Mutations in an antibody Fv modelled against a Rieske domain-containing protein

The target was a Rieske domain-containing protein from Flavobacteriaceae.

Target sequence: MKKLVFLFAALLVLSCSGDDDQNNPFLPNIAVNFQINLDLPQYNNLRFPGGIFVDRTDGRGIRGVIIYNQNDQQFFAYELSDPNISPSDCSALKVEGTRASSNCGNENLYEIASFGQQIRGEGGNPLLAYRVTKNGNTLNVSN

Starting Fv, with its heavy (H:) and light (L:) chains each numbered sequentially: VH: QVQLQESGPGLVKPSETLSLTCTVSGFSISDKSLHWVRQAPGKGLEWLGVIFGNGHKIYNTPFTSRLTISVDTSKNQFSLKLSSVTAADTAVYYCARLVFEDGGHWGQGTLVTVSS VL: EIVLTQSPDFQSVTPKEKVTITCRASQSVGKSLHWYQQKPDQSPKLLIKHASKLVSGIPSRFSGSGSGTDFTLTINSLEAEDAATYYCQQGRYKQMTFGQGTKLEIK

Computed backbone of the complex, before any changes:
Amino acid sequence: MKKLVFLFAALLVLSCSGDDDQNNPFLPNIAVNFQINLDLPQYNNLRFPGGIFVDRTDGRGIRGVIIYNQNDQQFFAYELSDPNISPSDCSALKVEGTRASSNCGNENLYEIASFGQQIRGEGGNPLLAYRVTKNGNTLNVSN
Amino acid sequence: QVQLQESGPGLVKPSETLSLTCTVSGFSISDKSLHWVRQAPGKGLEWLGVIFGNGHKIYNTPFTSRLTISVDTSKNQFSLKLSSVTAADTAVYYCARLVFEDGGHWGQGTLVTVSS
Amino acid sequence: EIVLTQSPDFQSVTPKEKVTITCRASQSVGKSLHWYQQKPDQSPKLLIKHASKLVSGIPSRFSGSGSGTDFTLTINSLEAEDAATYYCQQGRYKQMTFGQGTKLEIK
Repeated sequence: MKKLVFLFAALLVLSCSGDDDQNNPFLPNIAVNFQINLDLPQYNNLRFPGGIFVDRTDGRGIRGVIIYNQNDQQFFAYELSDPNISPSDCSALKVEGTRASSNCGNENLYEIASFGQQIRGEGGNPLLAYRVTKNGNTLNVSN
Repeated sequence: QVQLQESGPGLVKPSETLSLTCTVSGFSISDKSLHWVRQAPGKGLEWLGVIFGNGHKIYNTPFTSRLTISVDTSKNQFSLKLSSVTAADTAVYYCARLVFEDGGHWGQGTLVTVSS
Repeated sequence: EIVLTQSPDFQSVTPKEKVTITCRASQSVGKSLHWYQQKPDQSPKLLIKHASKLVSGIPSRFSGSGSGTDFTLTINSLEAEDAATYYCQQGRYKQMTFGQGTKLEIK
């Protein structure tokens, strides 16, 4: 009981000190709140597991949002900006298959299908995630 | 050929608003970024802020209360307004595309003098 | 705020010599450190991007090295046209910053 309480307190301290995951020093904090209607033809890629759609609509993310259908029940959304460098023209990620890469010469590469983990390059931050909830054929993307 | 050109008044009175325009040619700014940088006479470079073609912006912290940067994508133009200027705001003002895959581009710069 | 400290502030150098200019960042900027040359009455010109990558059209006598907090610009066999002020700049953090500059004078 004493060891369990100590471990639980340590986990809480780590969670409270994990501000760097939610307060990325490289990316600006912006409000994100929008909806995707999966019935629209432009979102056909998202109707199947493994599907990806890159949304560059103004006001959706810093440089855009990558939306990924893992298994029809779970959708993920990631910021299109390289999370390990401040936004610039070269830092908008290039999406090819399930991979996202920086064009800034830093060789940063991310695996969308593995929760946006960085798999090559510098910095160590994964893709900045947005919350996705599905209600019928509507996706709500927010932070 | 990418080209950036600053324009605006060269003389501004204290307490008034400095207003500049950067006209971009050779590429579309709808998904690109532009930085404003200034240089006081005999001094180093000072970054003021960045704006993207979609209107997102980041200002250098000391300027957040006085600086407005905007974009007009239909005209391929960026604008800078700096309110309540003093002599300390006398500088050459540059618009620039900083580091990119294909290099950076700077305008010629325009001197703005703040004087009574 | 990331402070970039250049050294030296000023250097007078004989043509054909090797010149080394350093830039130290107050926190790691990874490889997001860039070098500019500014000649009198001209706009800055990018020389080196991403710490070590030479920009197209820049003479090969210019090179850059470093990562994290310590960076070096090197000019091998200096030429008279290299008289200028050199700036480092970091673009990793939201608040972009420049070093204070290094003025290079050719004897």

All structures and outcomes described here were computed rather than measured, and real binding may differ.

The first design carried H:S33V in CDR-H1, where the serine had hydrogen-bonded to target D89 through both its side chain and its backbone. The predicted interaction gained strength over the starting Fv, and this variant became the parent sequence, the base for further mutation. Valine kept the backbone bond to D89 and packed against target P87 and S88. Elsewhere, H:F52 gained contact with target I62, and the backbones of L:R92 and L:K94 gained hydrogen bonds to target S86. Nonpolar packing beside the proline was probably worth more than the lost hydroxyl bond.

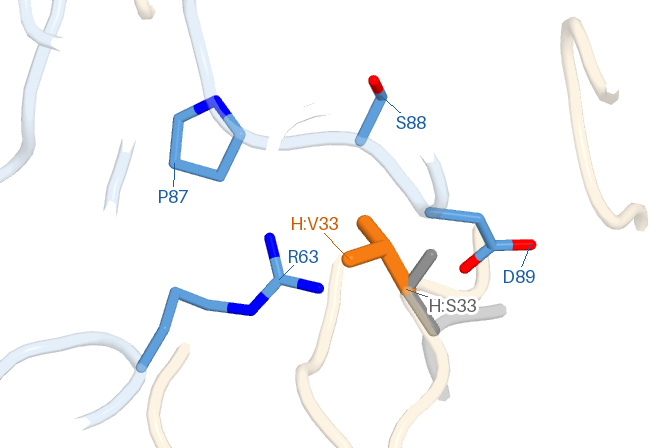
H:S33V with target R63, P87, S88 and D89, showing the old side chain in gray, the new one in orange and target residues in blue. Each close-up shows one of several predicted models, with close polar atoms joined by dashes; the text counts only contacts that most of the models share.

The second design introduced L:R92Y in CDR-L3. The arginine had rested against target F26 and hydrogen-bonded through its backbone to target S86. The binder bearing L:R92Y was predicted to engage the target far less tightly than the parent sequence did, and the mutation was dropped. The complex could not be modelled with confidence, so the tyrosine's contacts were unknown. An aromatic ring can pack well against phenylalanine, but here it apparently could not replace the flexible, positively charged arginine.

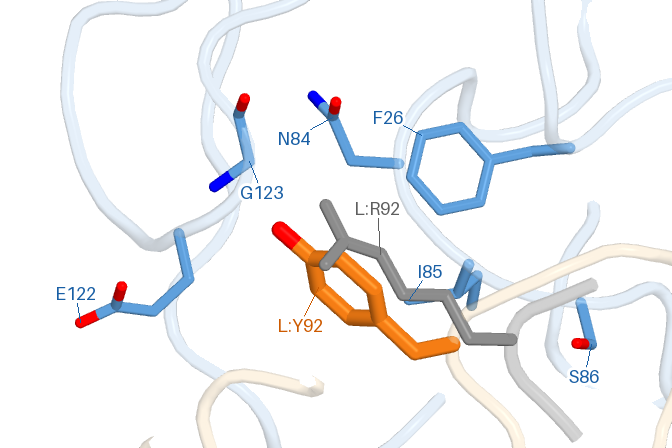
L:R92Y with target F26, N84, I85, S86, E122 and G123.

L:R92S placed a small polar residue at the same position, removing the long side chain that had lain against target F26. Computed scoring placed it far below the parent sequence, and arginine was retained. No reliable binding geometry emerged. Serine can in principle form the same backbone bonds as arginine, so the loss suggested that the side chain itself mattered.

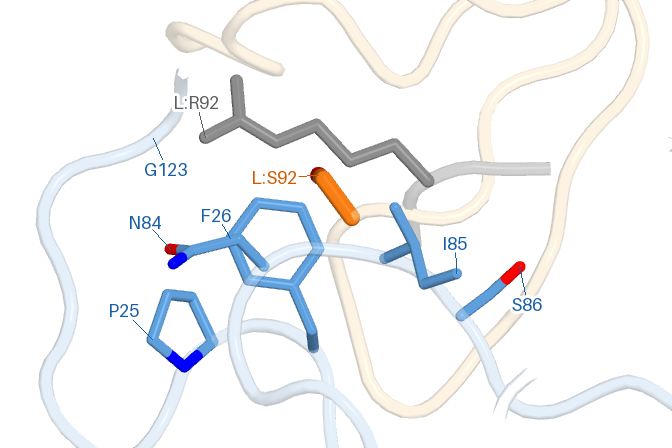
L:R92S with target P25, F26, N84, I85, S86 and G123.

L:G91L altered the neighboring CDR-L3 glycine, which had only grazed target I85 and S86. The modelled interaction lost much of its strength against the parent sequence, and the design was set aside. The Fv's placement was too uncertain to assign contacts. Glycine takes up little room and allows unusual backbone angles, so leucine may have crowded or distorted the loop.

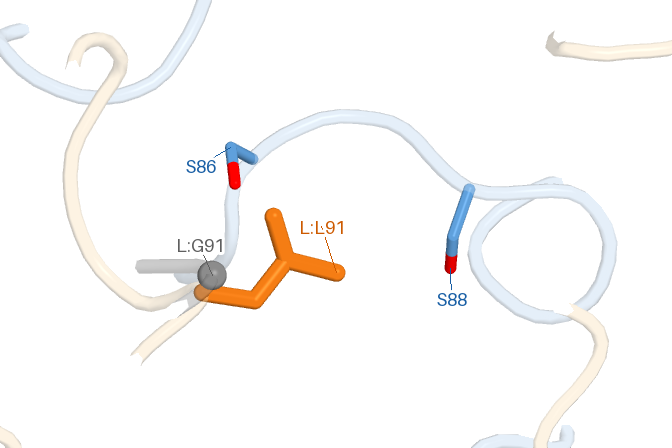
L:G91L with target S86 and S88.

L:K94Q replaced a CDR-L3 lysine that had lain along target P25, F26 and L27. Its side chain had hydrogen-bonded to the backbone of target L27, and its own backbone to target S86. This binder was expected to engage the target much less tightly than the parent sequence, so lysine stayed. The prediction gave no dependable view of the new contacts. Glutamine can also donate hydrogen bonds, which suggested that lysine's reach or positive charge was the missing feature.

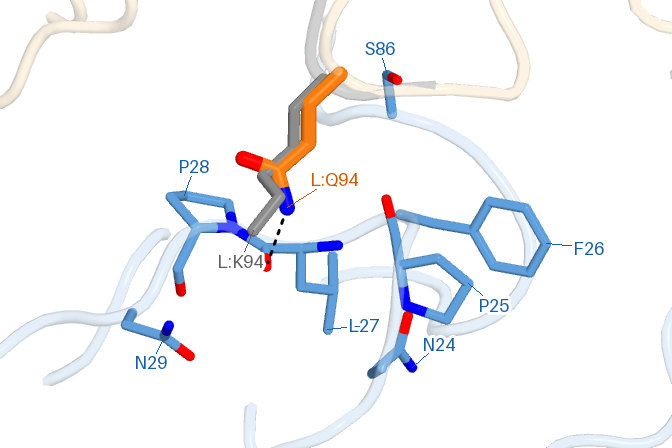
L:K94Q with target N24, P25, F26, L27, P28, N29 and S86.

L:G91S added a small hydroxyl-bearing side chain where glycine had lightly touched target I85 and S86. The prediction placed it below the parent sequence, and it was not kept. The bound arrangement was again uncertain. The loss was milder than with leucine, consistent with a confined position where the penalty grew with side-chain size.

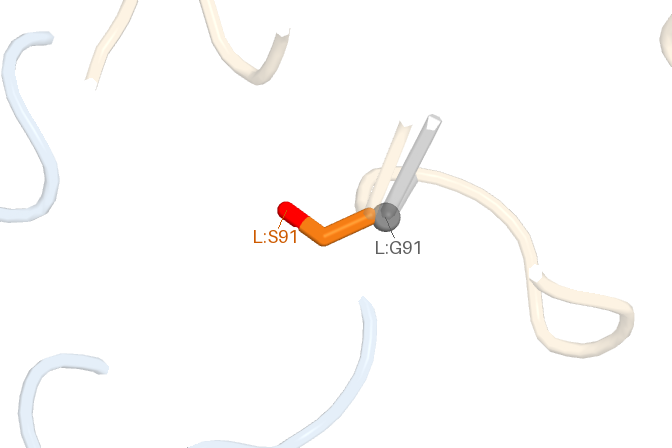
L:G91S, with no target residue near enough to be drawn.

L:R92A cut the arginine beside target F26 and S86 back to a methyl group. The predicted interaction was far weaker than that of the parent sequence, which remained unchanged. No trustworthy complex was obtained. With aromatic, small polar and small nonpolar replacements all strongly disfavored, arginine's combination of length and charge seemed important, perhaps for packing on target F26 while holding the loop against target S86.

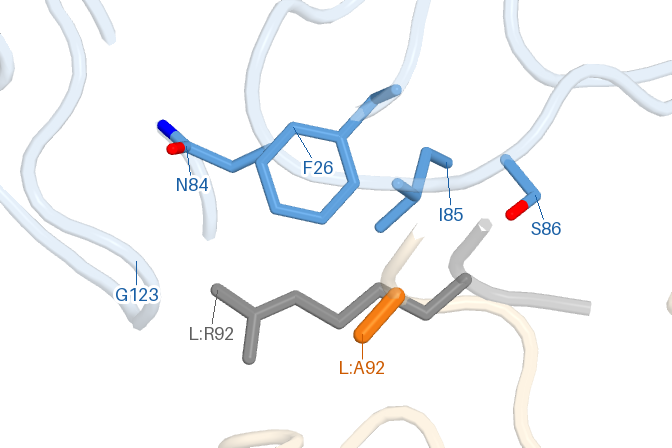
L:R92A with target F26, N84, I85, S86 and G123.

L:M96H changed a CDR-L3 methionine that had made no consistent contact with the target. The binder bearing it was predicted to engage the target far more tightly than the parent sequence did, and it became the new parent. Histidine formed a hydrogen bond to target S86. The bonding around that serine also shifted: the L:G91 backbone gained a bond to it, while the backbones of L:R92, L:Y93 and L:K94 gave up bonds, although L:R92 kept its link to the serine's main chain. The polar ring probably supplied a well-placed partner for the serine hydroxyl, which methionine had not offered.

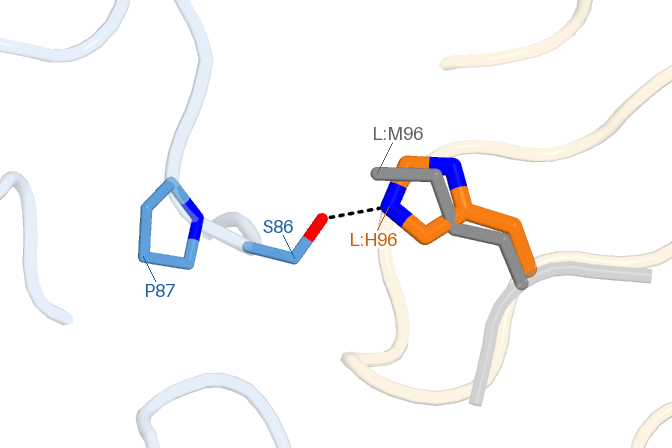
L:M96H with target S86 and P87.

L:G91L was then made in the parent containing L:H96, where the glycine backbone hydrogen-bonded to target S86. Computed scoring placed this design far below the parent sequence, and glycine was retained. Leucine preserved the backbone bond, and the H:D31 backbone gained a bond to target R63, so the contacts did not explain the loss. Its recurrence in a different background supported the inference that the loop accommodated a side chain poorly here.

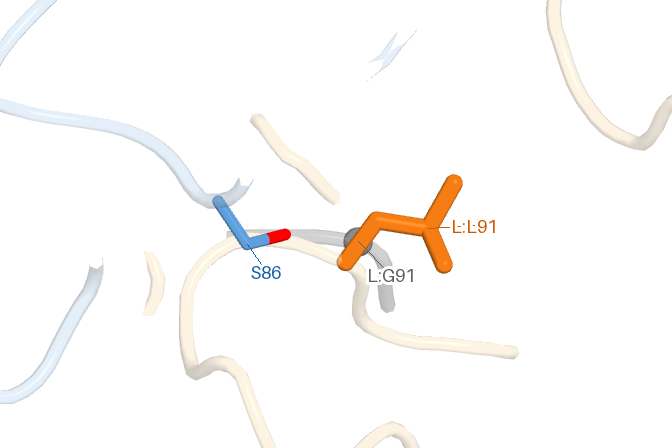
L:G91L with target S86.

The next design combined H:H56V+H:F100S. In CDR-H2, the histidine had packed against target I30 and I62 and hydrogen-bonded to the backbone of target G61. In CDR-H3, the phenylalanine had lain against target D89. The modelled interaction gained strength over the parent sequence, and both mutations were carried forward. Valine kept only the I62 contact, and serine made just marginal contact with D89, so added contacts did not account for the gain. A compact aliphatic residue may have suited the isoleucine, or removing a hydrophobic ring may have favored the charged aspartate. Neither mutation was tested alone, so neither could be credited.

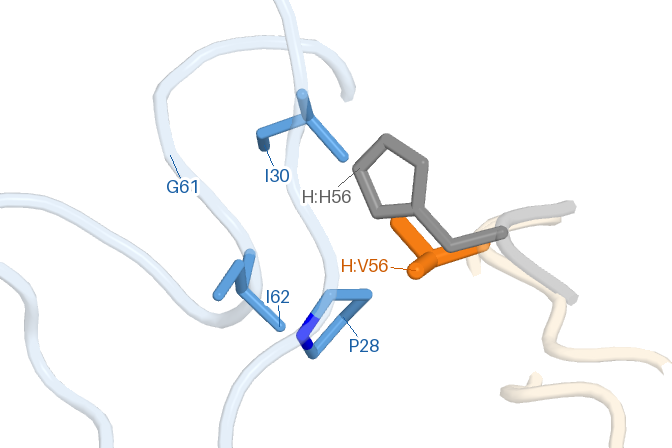
H:H56V with target P28, I30, G61 and I62.

H:I58M exchanged the CDR-H2 isoleucine that had packed against target P28. This binder was expected to engage the target about as tightly as the parent sequence, and the mutation was not adopted. Methionine contacted the same proline, suggesting that either a branched or an unbranched hydrophobic side chain could cover it.

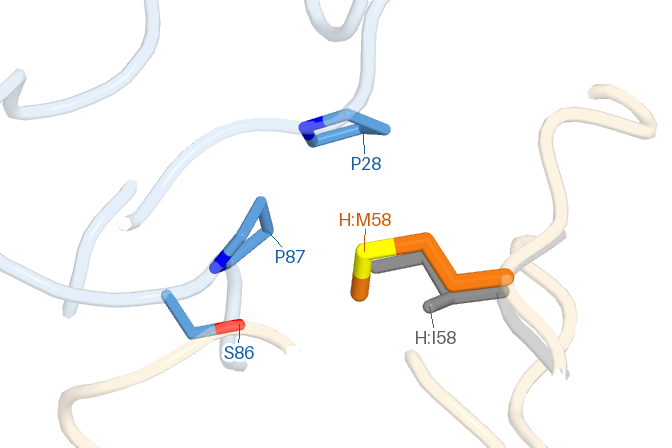
H:I58M with target P28, S86 and P87.

L:K94R replaced the lysine that, in the current parent, packed against target P25 and F26 and hydrogen-bonded to the backbone of target L27. The prediction placed it roughly level with the parent sequence, and lysine stayed. Arginine preserved those contacts, reached the backbone of target N24 and formed a main-chain hydrogen bond with P25, with no evident benefit from the additions. Taken with the glutamine result, this pointed to a preference for a long, positively charged side chain, which suits the carbonyl oxygens of an exposed backbone.

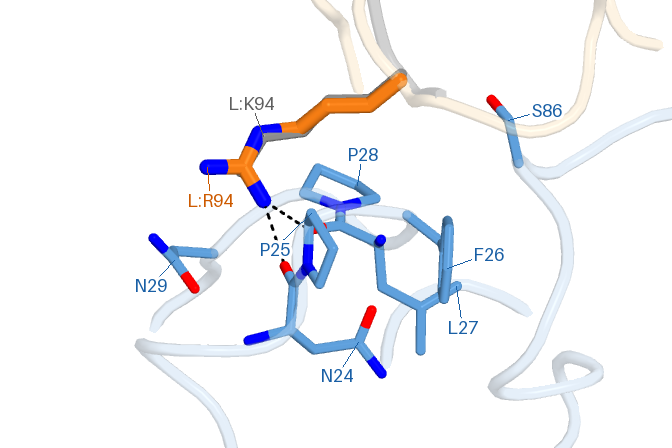
L:K94R with target N24, P25, F26, L27, P28, N29 and S86.

H:V99T altered a CDR-H3 valine that had only brushed target D89. The computed interaction kept about the strength of the parent sequence, which was left unchanged. Threonine was equally peripheral to the aspartate. The two residues have similar shapes, and exchanging a methyl for a hydroxyl probably mattered little at the edge of the interface.

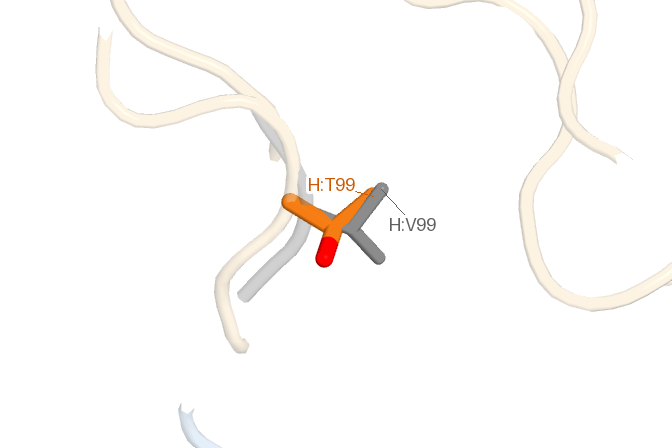
H:V99T, with no target residue near enough to be drawn.

H:F52L replaced the CDR-H2 phenylalanine that had packed against target I62, R63 and P87. The binder bearing it was predicted to engage the target more tightly than the parent sequence did, and the mutation was kept. Leucine retained the R63 and P87 contacts but lost I62, while H:V33 recovered a contact with target P87 that had lapsed. The smaller hydrophobic residue may have let the heavy-chain loops settle more closely around the proline.

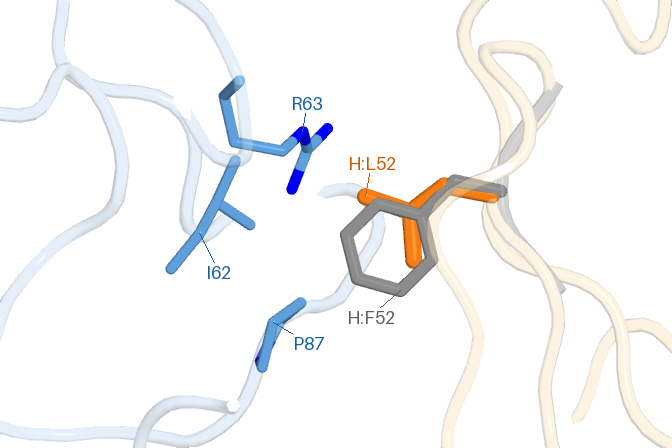
H:F52L with target I62, R63 and P87.

The best design overall was H:S33V+H:F52L+H:H56V+H:F100S+L:M96H. Its predicted binding was far better than that of the starting Fv, and its interface was modelled with confidence.

Final sequence: VH: QVQLQESGPGLVKPSETLSLTCTVSGFSISDKVLHWVRQAPGKGLEWLGVILGNGVKIYNTPFTSRLTISVDTSKNQFSLKLSSVTAADTAVYYCARLVSEDGGHWGQGTLVTVSS VL: EIVLTQSPDFQSVTPKEKVTITCRASQSVGKSLHWYQQKPDQSPKLLIKHASKLVSGIPSRFSGSGSGTDFTLTINSLEAEDAATYYCQQGRYKQHTFGQGTKLEIK

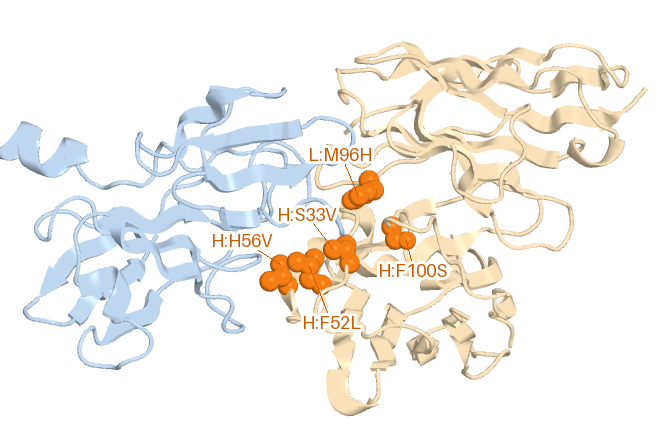
The whole final complex, with the target in pale blue, the binder in pale orange and side chains that differ from the start as orange spheres.

Overall, the predictions favored a binder that gripped the target's loops through a closely fitted CDR-L3. Target S86 was best served by histidine at L:96, glycine at L:91 and arginine at L:92, the last also contacting target F26 and the backbone of target N84. The target segment from P25 to L27 favored a long cationic residue, lysine or arginine, at L:94, with L:Y93 packing alongside. The final model also included a salt bridge from H:R97 to target D89, contacts from H:N54 to target D58 and I62, and contacts from L:H50 to target C104 and G105, although these binder positions, like L:Y93, were never varied.

On the heavy chain, the predictions favored modest aliphatic side chains against the target's prolines and isoleucines: valine at H:33 and leucine at H:52 around target P87, and isoleucine or methionine at H:58 over target P28. Valine at H:56, against target I62, was favored jointly with serine at H:100, while H:99 accepted valine or threonine. The changes to avoid, according to the predictions, were adding a side chain at L:91, replacing the arginine at L:92 and substituting a shorter, neutral residue at L:94.